A proline in a loop of the target, a DUF2513 domain-containing protein from Alphaproteobacteria, lay among the aromatic side chains of the starting nanobody. Around it, the site comprised a second loop bearing a phenylalanine, short strands, and a helical surface of mixed acidic and hydrophobic character. All structures and binding effects described here were computed, and none of the binders was made or assayed.

The target sequence was: MADPENIARFKDMAGRLLGALYATHPESQFADASLIFGDDEPSGADQNLFDDTVGYLVENGYLTAIPPQDIRLNDRSFDVLQKPNPITPQESIGSSLATWAADTTSEIGRGVAAQAAGAALSLLYSVIKSGS

The starting nanobody, of 119 residues, was: QVQLVESGGGLVQAGGSLRLSCTASGRTSDIFFMAWFRQAPGKEREFLATVWWRTGLTYYMDSVKGRFTISRDKGKNTVYLQMDSLKPEDTAVYYCTAGLRGEGRPYYWGQGTQVTVSS

Computed backbone of the complex, before any changes:
């Protein structure tokens, strides 16, 4: 079953974020949409999705907020993203997302990595809840 | 460009409260976050609290968490800092700051407003 469009768009954005942050970890990044869109100006909908996705990931324990406006992977997310990619075990999940995020030209919500980002988020959620 | 004007500072007894305001003008449609910092005499400027403009997500330094509350009114382009249970150690110049989308660092600063907490 394919995800509804809103979930696919969220997972796509989350995957791009996780990949970009993994590629620069442990350096914190200014939480601006240019992390994803570079010099390109996002649509209003994509800008809103970026803001909402970062907010969700911080609020739910996937990212650390570094005041005033930086973000970074927290330790648990970094650990999960270092796990081997089950399809290409020579790469970590994080390396696969970073490569995909850097190379993708697809519109938000249409990229292949939306499924991989969903799997990574599910793993992160289970780890965060089990460590409570 | 954005201009920031703080208000609400003053002299208050320990245990008292103050509410600071900071109003933005200019390119306010691009505001990404607003935040409060303070600087006590002889000390470096320190971060206190931030609010994300669209989502309302907030962060606080541990030293003020539970005593200070940041909030915003998007319609007025204004951020507030409610400061309760004030201590003499809170005496400082309080600065408002704002960041605009796509501009990165540095961000814009107000002129500051003095808060003095007497024992």
């Amino acid at each position: 079953m394919a995800d509804p469009e809103n979930i696919a768009r969220f997972k796509d954005m989350a995957g791009r974020l996780l990949g970009a942050l993994y590629a620069t970890h442990p350096e914190s990044q200014f939480a601006d949409a240019s992390l994803i869109f570079g010099d390109d100006e996002p649509s209003g909908a994509d800008q809103n999705l970026f803001d909402d996705t970062v907010g969700y990931l911080v609020e739910n324990g996937y990212l650390t907020a570094i005041p005033p406006q930086d973000i970074r992977l927290n330790d648990r997310s970094f650990d999960v993203l270092q796990k081997p990619n089950p399809i290409t075990p020579q790469e970590s999940i994080g390396s696969s997302l970073a490569t995909w995020a850097a190379d993708t030209t697809s519109e938000i919500g249409r990229g292949v990595a939306a499924q991989a980002a969903g799997a990574a988020l599910s793993l992160l959620y289970s780890v965060i809840k089990s460590g409570s | 460009q954005v201009q920031l004007v703080e208000s609400g500072g003053g002299l208050v007894q320990a245990g008292g409260s103050l509410r600071l305001s900071c109003t933005a003008s200019g390119r306010t449609s691009d505001i990404f976050f607003m935040a409060w910092f303070r600087q006590a005499p002889g000390k470096e400027r320190e971060f206190l609290a931030t609010v994300w403009w669209r989502t309302g997500l907030t962060y606080y330094m541990d030293s003020v968490k539970g005593r200070f509350t940041i909030s915003r009114d998007k319609g007025k382009n204004t951020v507030y800092l409610q400061m309760d249970s004030l201590k003499p150690e809170d005496t400082a110049v309080y600065y408002c700051t704002a960041g605009l989308r796509g501009e990165g660092r540095p961000y814009y600063w107000g002129q500051g407003t003095q808060v003095t907490v007497s024992s």

Residues were numbered sequentially along each chain, not by an antibody convention. The nanobody approached target P68 with framework residues and parts of CDR2 and CDR3, while CDR1 lay against target F30 to D32 and Q69. CDR2 also reached the helical surface, and arginines in CDR2 and CDR3 paired with target aspartates. Each variant carried one substitution and was compared with the incumbent, the best design up to that point.

The first variant, Y107L, replaced a CDR3 tyrosine that rested against target P68. With this substitution, the binder was predicted to hold the target more firmly, and the variant became the incumbent. The leucine made no persistent contact with the target, so the contacts did not explain the gain, although they suggested that the tyrosine's packing had been dispensable.

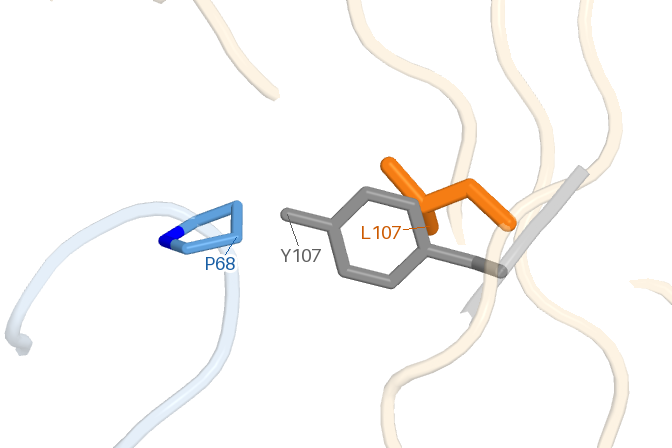
Y107L is shown beside target P68, with the old side chain in gray, the new one in orange and target residues in blue, as in all close-ups. Here and below, any dashes link polar atoms that lie close in one sampled model; a bond that most other predictions lack is treated as absent in the text.

L57A shortened a CDR2 leucine that lay against V58 and E59 of the target helix. The predicted interaction was severely undermined, and the leucine was kept. Alanine had no lasting contact with the target, and binder R54 drew away from target D51. A new hydrogen bond from binder T50 to target Q69 did not compensate. A methyl group was probably too short to cover the hydrophobic part of this helix.

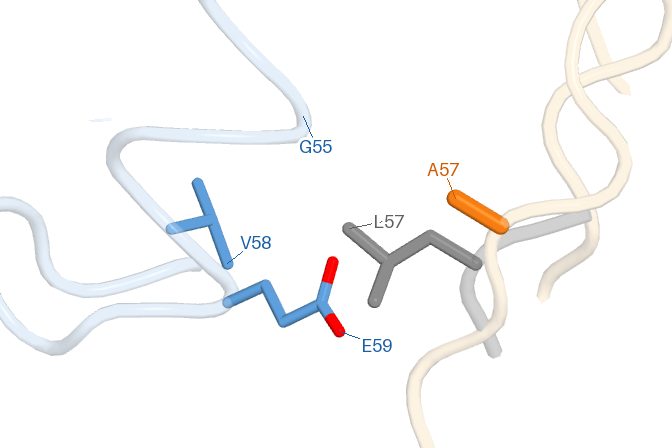
L57A is shown with target G55, V58 and E59.

R54K altered a CDR2 arginine that packed against target N48, D51 and D52, forming a hydrogen bond with N48 and a salt bridge with D52. The variant was predicted to bind more loosely than the incumbent and was set aside. Lysine preserved the salt bridge but lost the hydrogen bond and the packing against D52. In this background, arginine's broad guanidinium group may have helped by engaging the asparagine and the aspartate together.

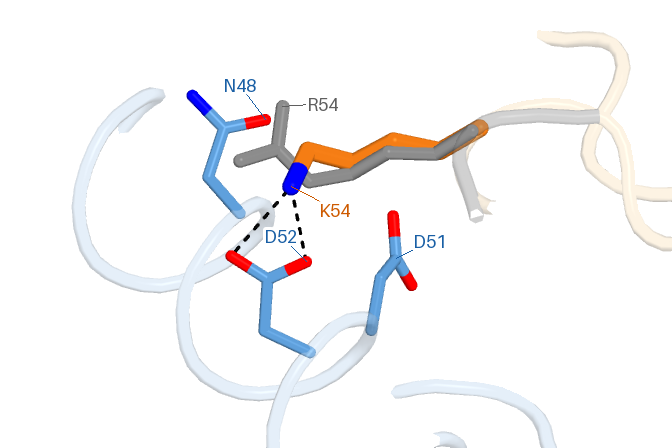
R54K is shown with target N48, D51 and D52.

L57I exchanged the binder leucine on target V58 and E59 for its β-branched isomer. The modelled binder held the target about as firmly as before, so the incumbent stood. Isoleucine touched target G55 and E59, while binder W52 took up contact with V58, and binder F33 and T50 settled against P68. A side chain of the same size and hydrophobicity apparently covered the helix comparably well.

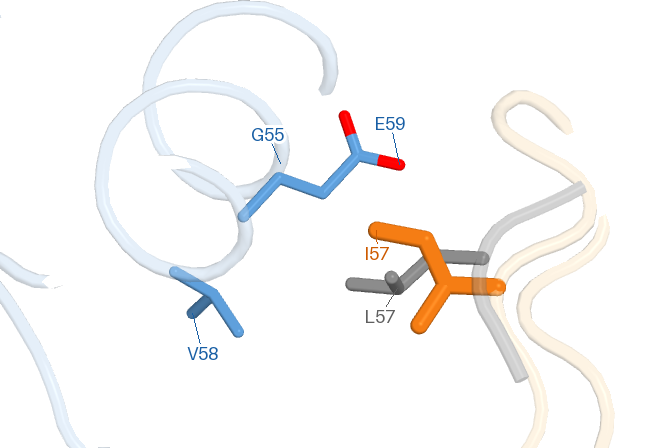
L57I is shown with target G55, V58 and E59.

R54Y placed an uncharged aromatic ring where the binder's arginine had engaged target N48, D51 and D52. The substitution weakened the computed interaction and was not retained. Tyrosine only grazed D51, and both the salt bridge and the hydrogen bond disappeared. This acidic stretch of helix seemed better served by a flexible, positively charged side chain.

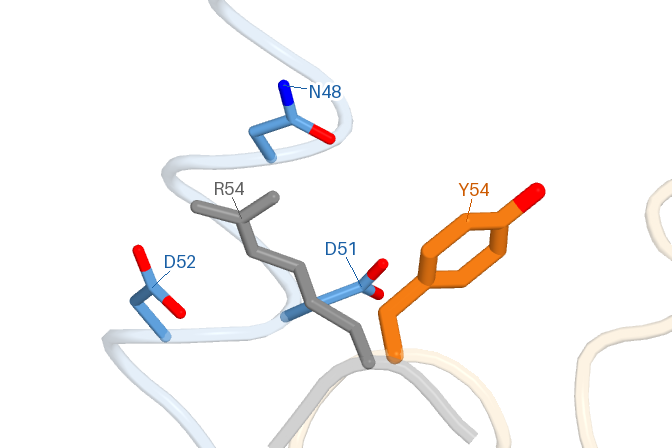
R54Y is shown with target N48, D51 and D52.

G102V added a branched side chain to a CDR3 glycine whose backbone formed a hydrogen bond with target D32. Predicted binding was far looser than the incumbent's, and the variant was discarded. It could not be placed on the target with confidence, so its contacts could not be interpreted. Valine may have crowded the interface or prevented a backbone conformation available to glycine.

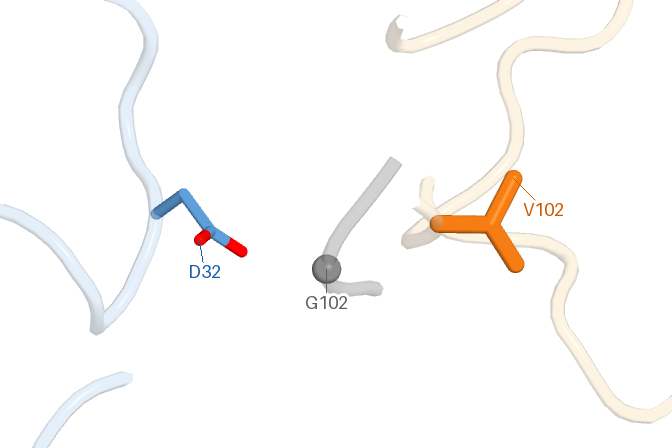
G102V is shown with target D32.

L57K introduced a positive charge in place of the binder leucine that contacted target V58 and E59. With lysine there, the binder was expected to hold the target less firmly, and leucine again remained. The lysine formed a salt bridge with E59 and touched G55, but left V58. An exposed ion pair, which competes with water, was probably a poor exchange for hydrophobic packing.

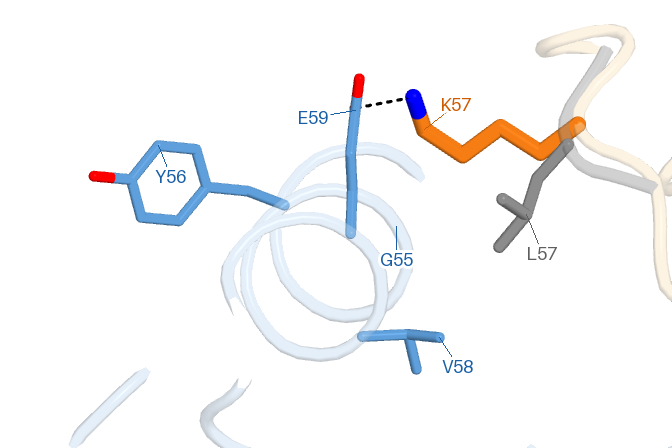
L57K is shown with target G55, Y56, V58 and E59.

Y59L replaced a CDR2 tyrosine that, in the incumbent, lay against target P67. The predicted interaction was reinforced, and the substitution was carried forward alongside Y107L. Leucine contacted both A65 and P67 of the target. Binder F33 and T50 also closed on P68 and binder W52 on V58, although the backbone hydrogen bond from binder G102 to target D32 was lost. The gain may have reflected this wider repacking, but similar shifts had accompanied L57I without benefit, leaving the cause uncertain.

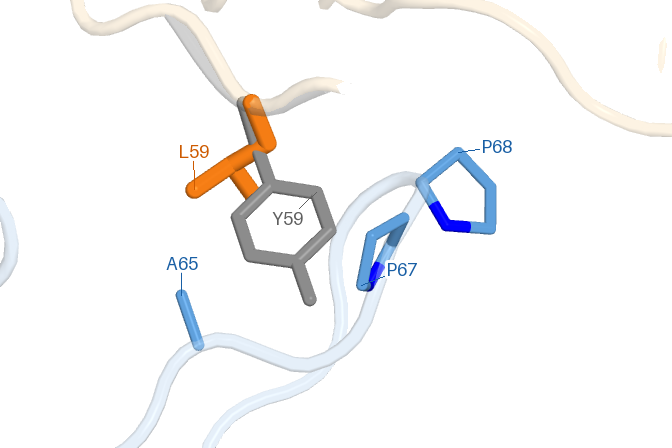
Y59L is shown with target A65, P67 and P68.

L57W put a large indole ring in place of the binder leucine on target V58 and E59. This variant was modelled as a looser binder than the incumbent and was dropped. Tryptophan kept both contacts and reached target A65, and the hydrogen bond from binder G102 returned. However, binder W52 lost A65, and binder F33 and T50 lost P68. The bulky ring appeared to win its extra contact by displacing its neighbors.

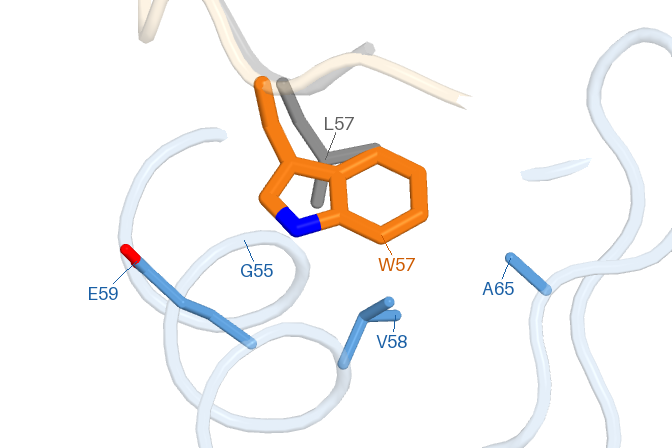
L57W is shown with target G55, V58, E59 and A65.

L57I was then examined in the background containing Y59L, where the leucine at binder position 57 still touched target V58 and E59. Here the binder was predicted to grip the target more firmly, and the variant became the incumbent. Isoleucine retained both contacts and added target G55, whose lack of a side chain plausibly left room for the β-branch. Its earlier neutrality, when it had missed V58, suggested that its value depended on the nearby residue at binder position 59.

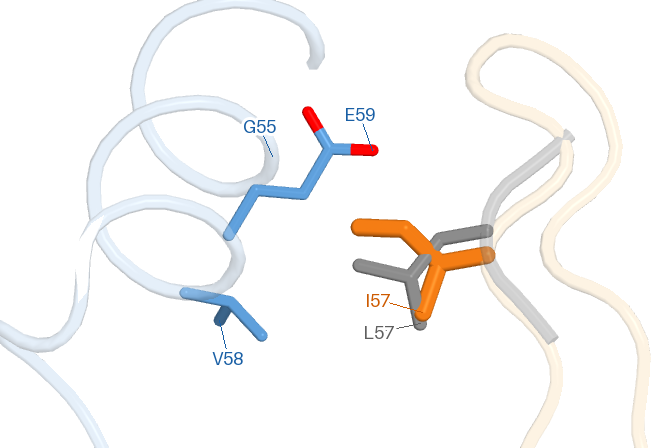
L57I, in the background containing Y59L, is shown with target G55, V58 and E59.

G104L enlarged a CDR3 glycine that made only marginal contact with target F30. The computed interaction was greatly weakened, and the glycine was kept. Leucine packed against target F30 and D32, so the contacts alone did not account for the loss. As at binder position 102, the loop may have needed glycine's small size or conformational freedom.

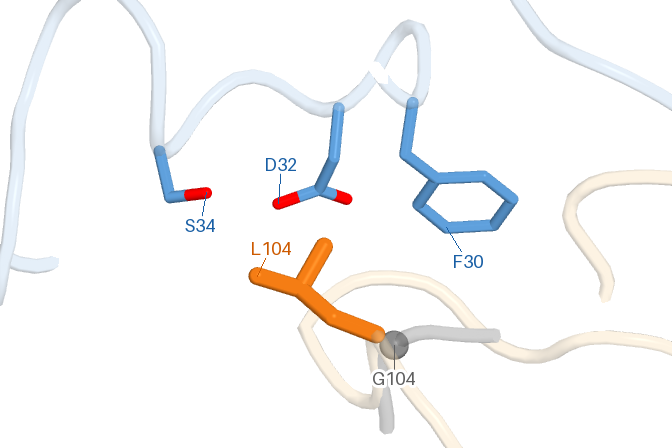
G104L is shown with target F30, D32 and S34.

F33Q substituted a polar amide for the CDR1 phenylalanine that spanned target F30, P68 and Q69. The variant was expected to bind far more loosely than the incumbent and was rejected. Glutamine retained only Q69. Binder F32 also lost target A31 and D32, and binder T50 lost its hydrogen bond to the P68 backbone. The aromatic ring had probably provided a nonpolar bridge between the target's loops while supporting the binder residues around it.

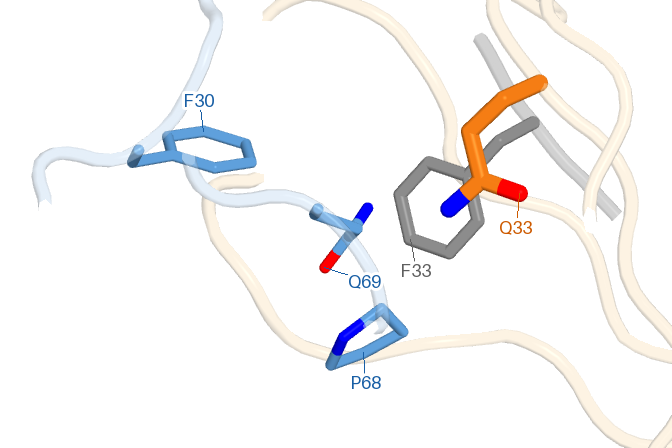
F33Q is shown with target F30, P68 and Q69.

F32L changed the adjacent CDR1 phenylalanine, which lay against target F30, A31, D32 and Q69. With this substitution, the modelled binder held the target more firmly, and the variant succeeded the incumbent. Leucine gave up A31 but kept the other contacts, and the hydrogen bond to target N48 passed from binder R54 to binder R101. A smaller hydrophobic side chain may have fitted more easily between the target's loops.

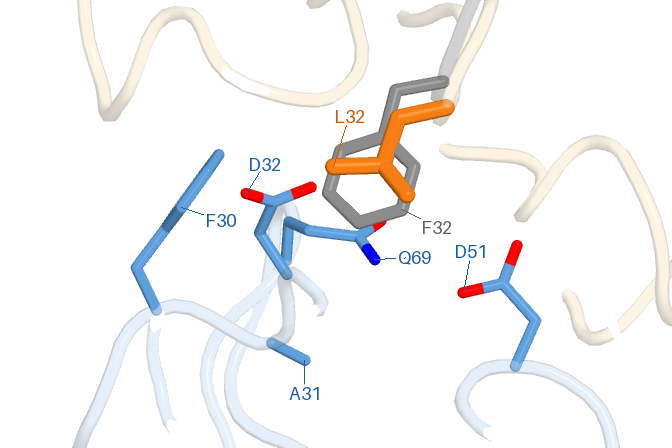
F32L is shown with target F30, A31, D32, D51 and Q69.

L59Y restored the original tyrosine in place of the binder leucine touching target A65 and P67. The predicted interaction was essentially undisturbed, and the incumbent kept its leucine. Tyrosine now contacted the same residues, whereas just before Y59L it had missed A65. Either side chain therefore seemed adequate once it covered both, and leucine's earlier advantage appeared specific to its background.

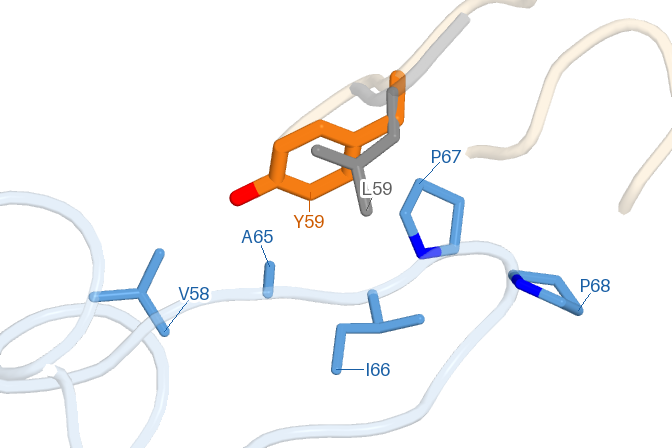
L59Y is shown with target V58, A65, I66, P67 and P68.

L32W installed tryptophan where the CDR1 leucine met target F30, D32 and Q69. Binding was predicted to be far looser than the incumbent's, and leucine was retained. The tryptophan formed a hydrogen bond with the backbone of target A31 and packed against A31, D51 and Q69, but abandoned F30 and D32. It was probably too large for the space leucine had occupied, consistent with the earlier preference for leucine over phenylalanine.

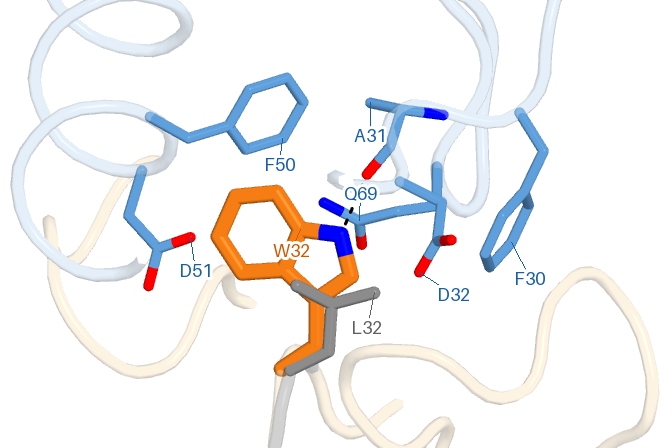
L32W is shown with target F30, A31, D32, F50, D51 and Q69.

R54K was revisited in an incumbent whose arginine still packed against target N48, D51 and D52 and formed the salt bridge with D52, but no longer made a hydrogen bond with N48. With lysine, the binder was predicted to hold the target about as firmly, and the arginine stayed. The salt bridge persisted, while binder R101 lost its hydrogen bond to N48 at no evident cost. Lysine may have sufficed here because the arginine's role had narrowed largely to supplying charge.

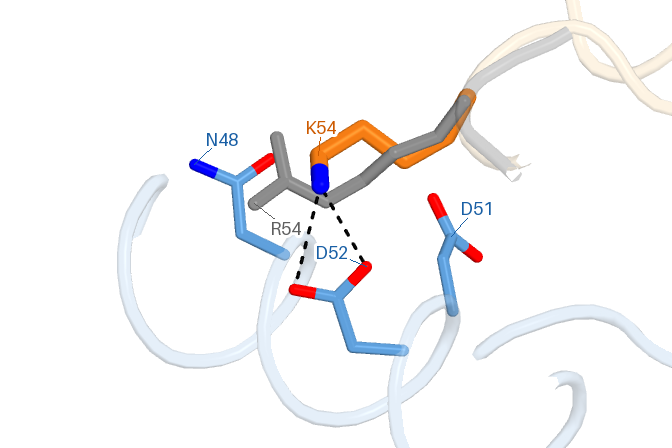
R54K, in the background containing F32L, is shown with target N48, D51 and D52.

The best design overall combined F32L, L57I, Y59L and Y107L. It was predicted to bind far better than the starting nanobody, with a confidently modelled interface.

Its sequence was: QVQLVESGGGLVQAGGSLRLSCTASGRTSDILFMAWFRQAPGKEREFLATVWWRTGITLYMDSVKGRFTISRDKGKNTVYLQMDSLKPEDTAVYYCTAGLRGEGRPLYWGQGTQVTVSS

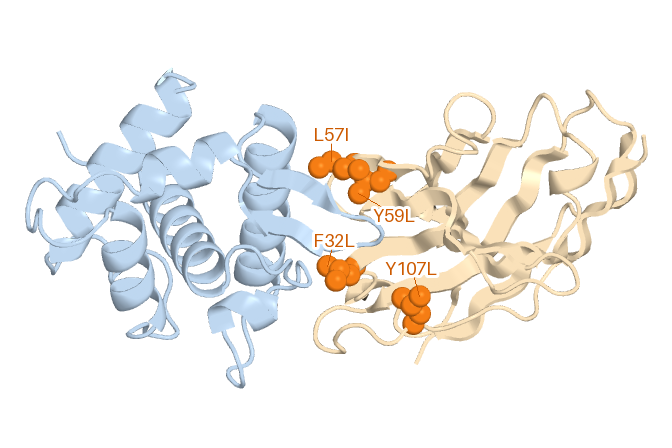
The final complex is shown with the target in pale blue, the binder in pale orange and the side chains that differ from the start as orange spheres.

Taken together, the predictions favored a hydrophobic center around target P68, with positive charges facing the target's aspartates. At that center, binder F33 joined target F30 to P68 and Q69, and glutamine was a poor replacement for its ring. Binder F47 and T50 also enclosed P68, and W52 extended from that loop to target V54, V58, A65 and I71, although these binder positions were never varied.

Around the center, the predictions favored nonpolar side chains of moderate size: leucine at binder position 32, isoleucine or, less favorably, leucine at 57, and leucine or tyrosine over target A65 and P67 at 59. Leucine was preferred at binder position 107 despite making no steady contact. Binder position 54 called for a cation opposite target D52, with arginine the more dependable choice, while the unvaried binder R101 and R105 paired with target D51 and D70.

The predictions disfavored tryptophan at binder positions 32 and 57, alanine or lysine at 57, tyrosine at 54, and bulky replacements for the CDR3 glycines at 102 and 104. Added contacts were an unreliable guide on this surface, where the favored side chains were those that fitted without unsettling their neighbors.